Student: The target is a SEL1-like repeat protein from Butyricicoccus.

Target sequence: MKHINPGEQFRIPMDAVEDDVEKSGNKRLKTIWEKIQQEQDVDAMEYMSLAYIYGNSGLPASLEKGIGFLHLAAQGGCTTAQHYMADCYAYGIGVPQNIGLACRYYRLSTQDSDDELRETARRQLERLQTY

Starting nanobody: EVKLVESGGGLVQPGGSLRLSCAASGSIRRFGTIGWYRQTPGKQRDLVADIFAVFKLNYGDSVKGRFTISRDNTKNTVYLQMNSLKPEDTAVYYCYGRLYSGTDYWGQGTQVTVSS

In silico complex, binder last:
Amino acid sequence: MKHINPGEQFRIPMDAVEDDVEKSGNKRLKTIWEKIQQEQDVDAMEYMSLAYIYGNSGLPASLEKGIGFLHLAAQGGCTTAQHYMADCYAYGIGVPQNIGLACRYYRLSTQDSDDELRETARRQLERLQTY
Amino acid sequence: EVKLVESGGGLVQPGGSLRLSCAASGSIRRFGTIGWYRQTPGKQRDLVADIFAVFKLNYGDSVKGRFTISRDNTKNTVYLQMNSLKPEDTAVYYCYGRLYSGTDYWGQGTQVTVSS
Repeated sequence: MKHINPGEQFRIPMDAVEDDVEKSGNKRLKTIWEKIQQEQDVDAMEYMSLAYIYGNSGLPASLEKGIGFLHLAAQGGCTTAQHYMADCYAYGIGVPQNIGLACRYYRLSTQDSDDELRETARRQLERLQTY
Repeated sequence: EVKLVESGGGLVQPGGSLRLSCAASGSIRRFGTIGWYRQTPGKQRDLVADIFAVFKLNYGDSVKGRFTISRDNTKNTVYLQMNSLKPEDTAVYYCYGRLYSGTDYWGQGTQVTVSS
């Protein structure tokens, strides 16, 4: 099945990421990258996403790569990443604003065990119903 | 209840760099807005930088291009990297957070002094 944003592909340039990780010299980041490649670890994908967004851990800042990893984590069921993808669509951050996709991602994220994030997702769904 | 604790302040020469940390006693995922304000004596607190909804970064005009805000959810910490520091950056820096529920939290503040 196509991604939640069909017709658009969130490409992650794997060779460029490998190069960025090597140049960083950061042991924690190398471990995170290995978990993504070997285990498809969605929490590691979320970590990598934020590291790219902020330029943390010796990475060059890249919203594109950050969103790519965020989307990959969200597809894998990371509820935190699903919440963040919903925010991206709700506010047009790194992707064109899309209220329908924002609502879909907020609904997915309501399975998060964190009560604050779950309640926040519900409040956002209520707010967006008025669009 | 969440507590915000700043660290990393101090004395630095003009042109130098300093990194502030703000550790939260709970999950920083709960904050819809989190960031930094600064205050000089006799003035109101001014926005330095904040993060809205994880990705929307806002900077005060006087620090844009020199300061960088970031966060690490696994450490429940928000960072302010301050480069190319100037004497006018001298202030008490406060960590600030607003939960998605609307509750505000302020740290105790950390002094940053930029002088020759």

Tutor: Every structure and outcome here is a computed prediction, with no lab measurement behind it.

Student: Numbering each chain sequentially, the first edit is Tyr100→Thr in CDR3, where the tyrosine rests on the target's Thr120. Predicted gain, loss, or wash?

Tutor: A wash, so the starting design remains the baseline. Threonine keeps that contact and hydrogen-bonds to Thr120 and, through its backbone, the target's Arg123. Those bonds may offset losing the ring.

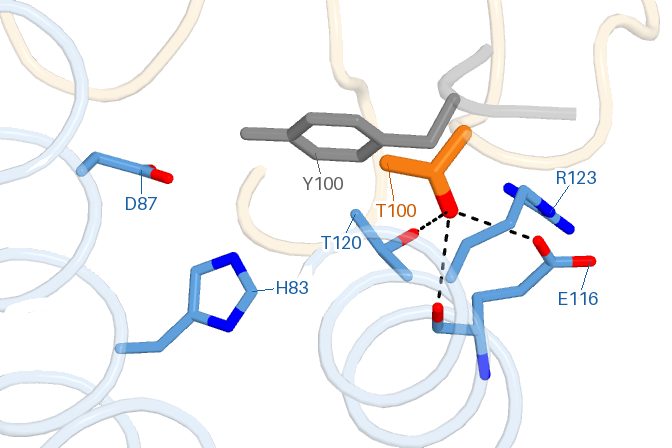
Tyr100→Thr near target Thr120 and Arg123, with the old side chain gray, the new one orange and target residues blue. In every panel, a dashed line is a polar contact in that particular model; the text goes by what most predictions agree on, which may be fewer bonds.

Student: Arg29 in CDR1 lies against the target's Leu117. Should Arg29→Tyr bind worse than the baseline?

Tutor: Yes, far worse, by prediction. No reliable pose emerges. A rigid, neutral ring may be a poor substitute for a flexible, positive chain near the target's acidic residues.

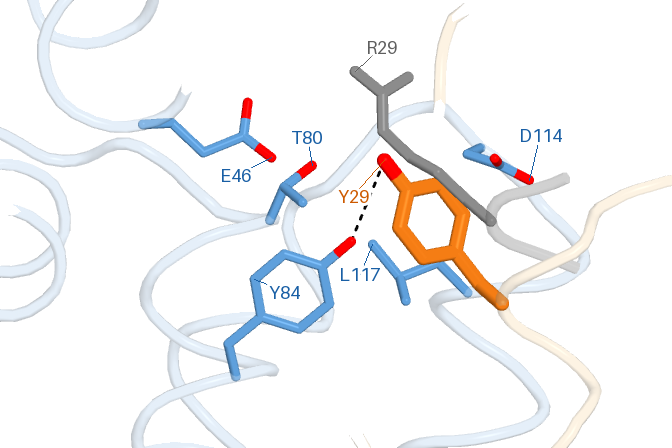
Arg29→Tyr near target Glu46, Asp114 and Leu117.

Student: Back at Tyr100, on the target's Thr120, does Tyr100→Arg reduce predicted binding?

Tutor: No, it increases it, and this becomes the baseline. Arginine forms a salt bridge with the target's Asp87, hydrogen-bonds to His83 and, through its backbone, Glu116, and lies along Leu117 and Thr120. It probably helps by pairing with an acid, which neither tyrosine nor threonine can do by charge.

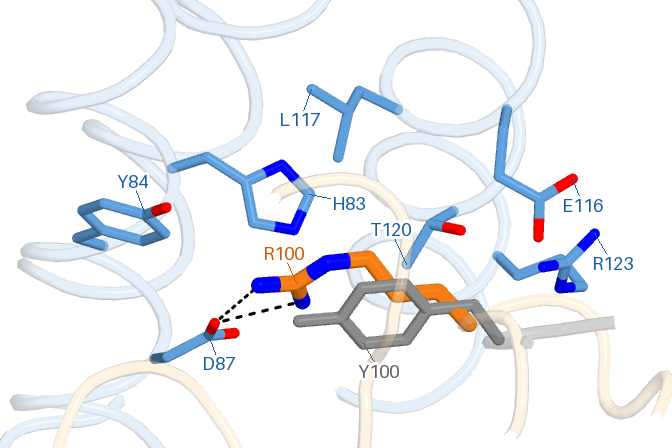
Tyr100→Arg among target His83, Asp87, Glu116 and Thr120.

Student: Leu57 in CDR2 now only grazes the target's Tyr54. What is the forecast for Leu57→Val: gain, loss, or wash?

Tutor: A large loss. Valine grazes Tyr54 too, so the local contact doesn't explain it. The binder's Phe55 loses the target's Leu63, Ile67 and Gly94, hinting that the loop sits differently.

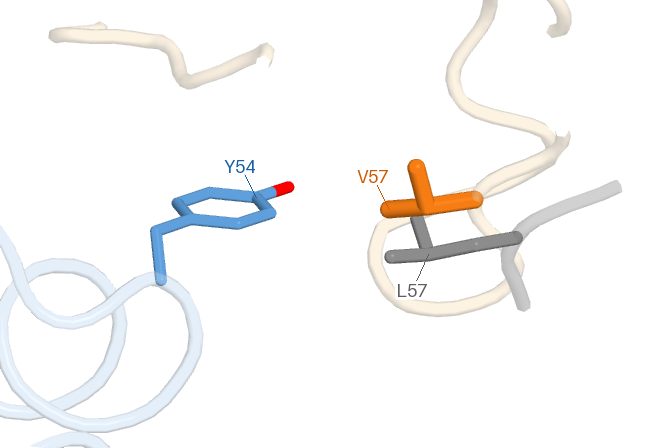
Leu57→Val beside target Tyr54.

Student: Lys56 in CDR2 leans on the target's Ile93. Would we expect Lys56→Ile to bind worse?

Tutor: Yes, worse than the baseline. Isoleucine still touches Ile93, but neighboring Phe55 loses the target's Ile67 and Gly94. Branching close to the backbone may disturb the loop.

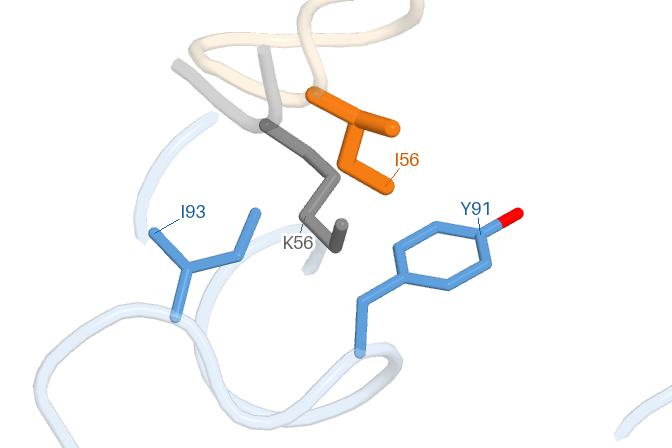
Lys56→Ile near target Tyr91 and Ile93.

Student: Leu99 in CDR3 just brushes the target's Glu116. Does Leu99→Thr weaken modelled binding?

Tutor: Yes, sharply, leaving no dependable pose. So faint a contact can't account for that. Perhaps leucine supports the shape of CDR3.

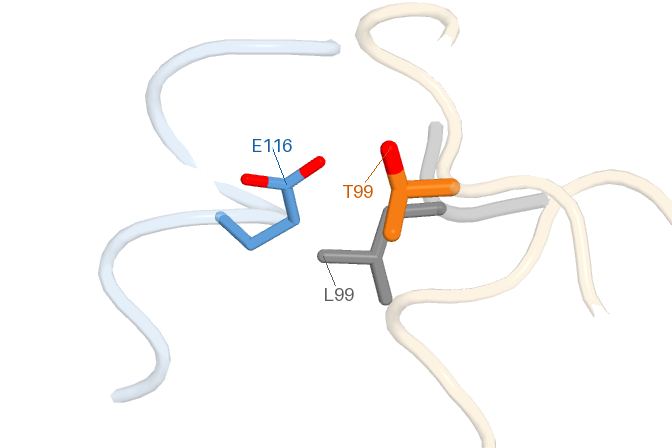
Leu99→Thr beside target Glu116.

Student: Ala53 in CDR2 sits against the target's Asp87. Is Ala53→Trp a predicted gain, loss, or wash?

Tutor: A large loss. Tryptophan hardly reaches Asp87, while the binder's Phe52 loses the target's Tyr91, and Phe55 loses Leu63 and Ile67. The bulky ring probably displaces its neighbors.

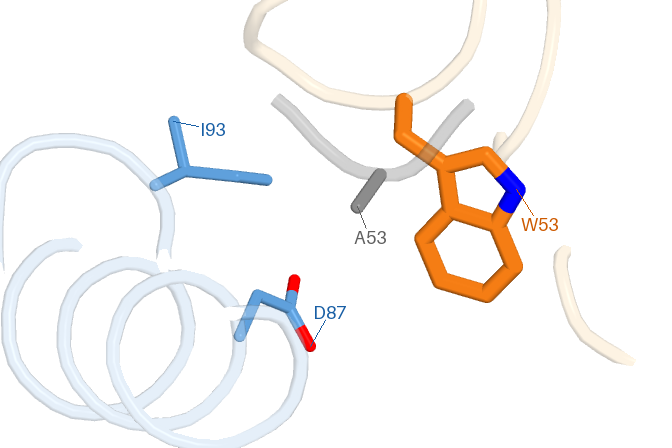
Ala53→Trp near target Asp87 and Ile93.

Student: Ala53→Gly removes the methyl group at that same Asp87 contact. Should it bind worse than the baseline?

Tutor: Yes, the prediction is much worse, with no convincing pose. Glycine may both leave a gap and loosen the backbone.

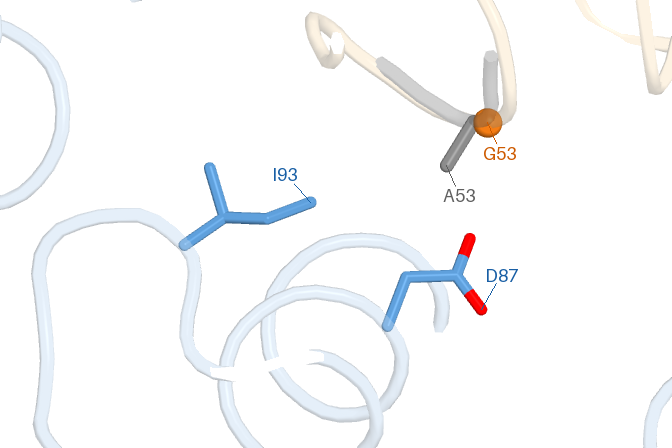
Ala53→Gly near target Asp87 and Ile93.

Student: Does Ala53→His, placing a polar ring by the target's Asp87, reduce expected binding?

Tutor: Yes, greatly, and again the pose is uncertain. With both larger and smaller residues losing, this spot seems sized for alanine.

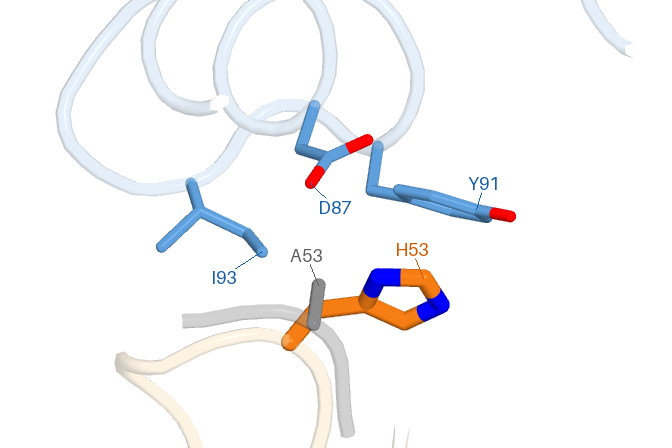
Ala53→His near target Asp87, Tyr91 and Ile93.

Student: In the current baseline, Arg29 hydrogen-bonds to the target's Thr80, touches Leu117 and forms a salt bridge with Asp112. How does Arg29→Phe come out: gain, loss, or wash?

Tutor: A predicted loss. Phenylalanine finds no lasting partner, and the binder's Arg30 leaves the target's Asp114 and Glu116 for Thr80 and Tyr84. As with tyrosine, a ring apparently cannot replace arginine's reach and charge.

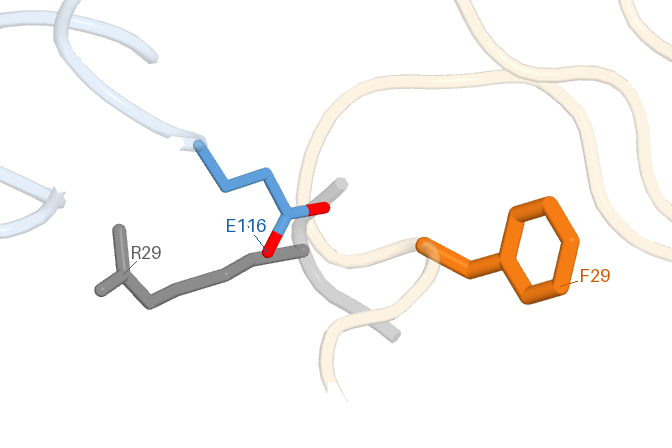
Arg29→Phe near target Glu116, with the old binder laid onto the new pose.

Student: Phe52 in CDR2 packs against the target's Tyr91. Is Phe52→Leu expected to bind worse?

Tutor: Yes, far worse, and no trustworthy pose appears. Leucine is still hydrophobic, so the flat aromatic face may be what suits Tyr91.

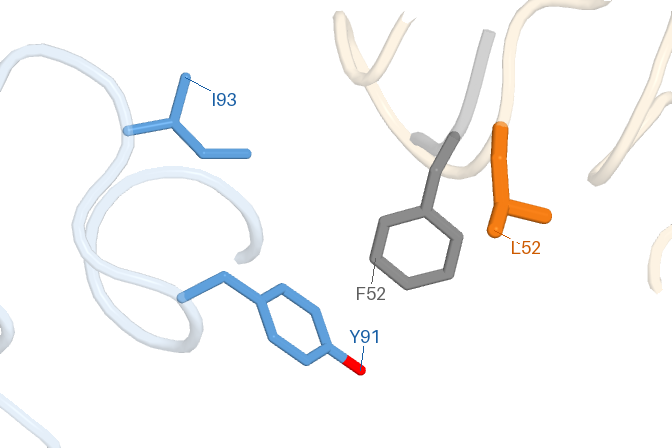
Phe52→Leu near target Tyr91 and Ile93.

Student: Ser101 in CDR3 hydrogen-bonds to the target's Glu116, including through its backbone. Does Ser101→Tyr lower predicted binding?

Tutor: No, it raises it, and the edit joins the baseline. Tyrosine lies across the target's Thr120, Arg123 and Gln124 and hydrogen-bonds to Gln124. Covering that helix surface seems to outweigh losing the Glu116 bonds and Arg100's contacts with the target's His83 and Leu117.

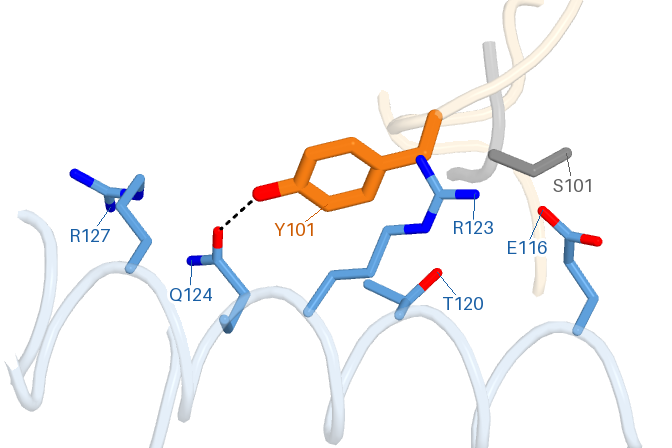
Ser101→Tyr among target Glu116, Thr120, Arg123 and Gln124.

Student: Ser27 in CDR1 skims the target's Asp114. For Ser27→Arg, is the prediction gain, loss, or wash?

Tutor: A large loss. Arginine also only skims Asp114, and the binder's Lys56 loses the target's Ile93. These contacts leave the size of the drop unexplained, but a nearby opposite charge clearly doesn't guarantee a salt bridge.

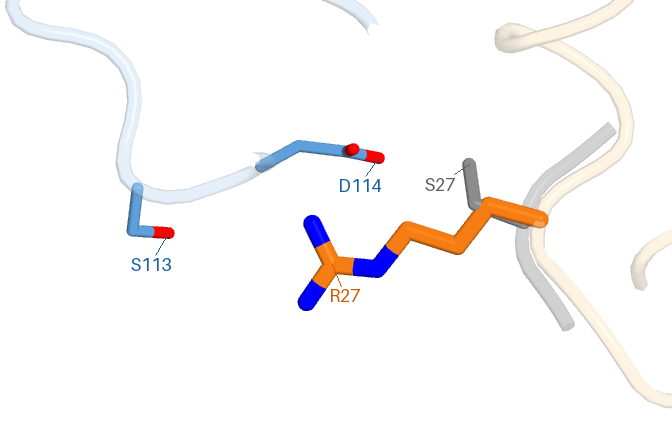
Ser27→Arg near target Ser113 and Asp114.

Student: Ile51 in CDR2 rests on the target's Tyr54. Should Ile51→Met bind worse than the baseline?

Tutor: Yes, it is modelled as worse. Methionine keeps that contact, though the binder's Lys56 loses the target's Ile93. The stiffer isoleucine may brace the loop better.

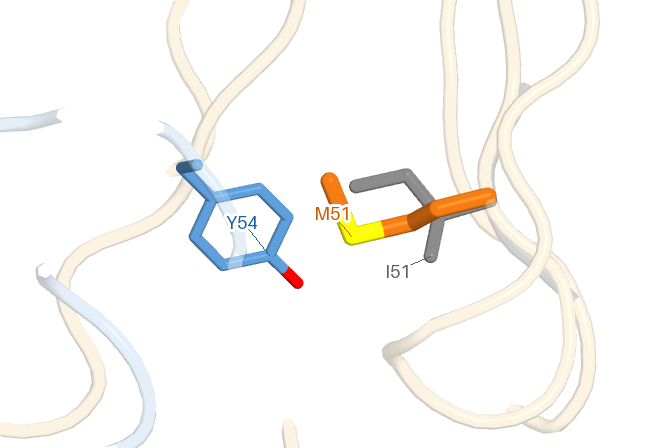
Ile51→Met beside target Tyr54.

Student: Tyr101 covers the target's Thr120, Arg123 and Gln124. Does Tyr101→Gln reduce computed binding?

Tutor: Yes, heavily, with no credible pose. Glutamine can hydrogen-bond, as serine did, yet both trail tyrosine. That suggests the ring's broad surface matters.

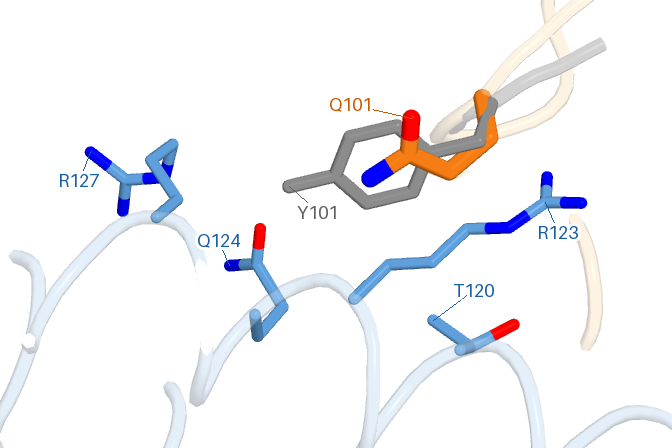
Tyr101→Gln near target Thr120, Arg123 and Gln124.

Student: Phe55 in CDR2 nestles among the target's Ile53, Leu63, Ile67, Cys88, Ile93 and Gly94. Is Phe55→Leu a predicted gain, loss, or wash?

Tutor: A gain, making it the baseline. Leucine keeps all those partners except Gly94. The binder's Leu57 regains the target's Tyr54, while Arg71 and Arg100 add hydrogen bonds to the target's Tyr84 and Tyr91, respectively. A smaller side chain may fit this mostly aliphatic pocket better, letting the surrounding residues settle.

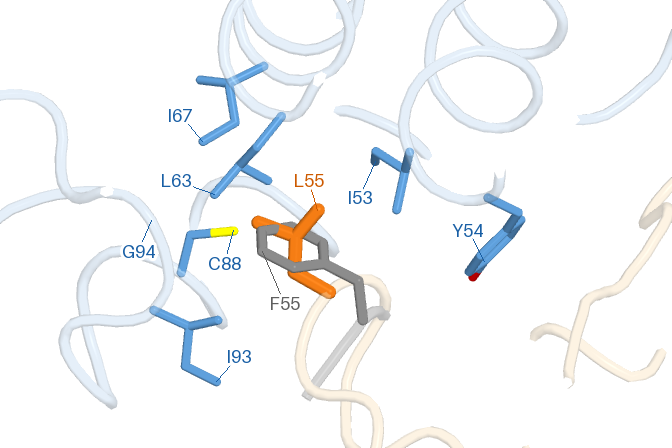
Phe55→Leu among target Ile53, Leu63, Ile67, Cys88 and Ile93.

Student: Which design comes out best overall?

Tutor: The one carrying Tyr100→Arg, Ser101→Tyr and Phe55→Leu. It is predicted to bind far better than the start, with a confidently modelled interface.

Its sequence: EVKLVESGGGLVQPGGSLRLSCAASGSIRRFGTIGWYRQTPGKQRDLVADIFAVLKLNYGDSVKGRFTISRDNTKNTVYLQMNSLKPEDTAVYYCYGRLRYGTDYWGQGTQVTVSS

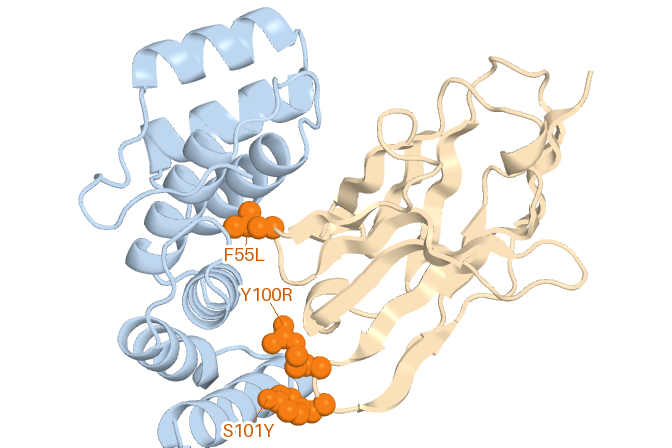
The final complex, with the target pale blue, the binder pale orange and the side chains that differ from the start as orange spheres.

Student: What does this target want from a binder?

Tutor: The predictions favor a closely fitted CDR2: leucine at 55 in the target's hydrophobic pocket, an aromatic Phe52 against its Tyr91, a small Ala53 by its Asp87, and Ile51 and Leu57 against its Tyr54.

They also favor arginines that reach the target's acids, with Arg29 pairing with Asp112, Arg30 with Asp114 and Arg100 with Asp87. At binder position 101, they prefer a broad ring that can hydrogen-bond, lying across the target's Thr120, Arg123 and Gln124. Framework residues 70 to 74 add contacts, including a salt bridge from Asp72 to the target's Arg28, though no edit tests them.

In the binder, the predictions argue against rings at 29, resizing Ala53, removing the rings at 52 or 101, and isoleucine in place of Lys56. They also caution against treating Ser27, Leu57 and Leu99 as free to change, since each edit there brings a large loss despite a faint contact with the target.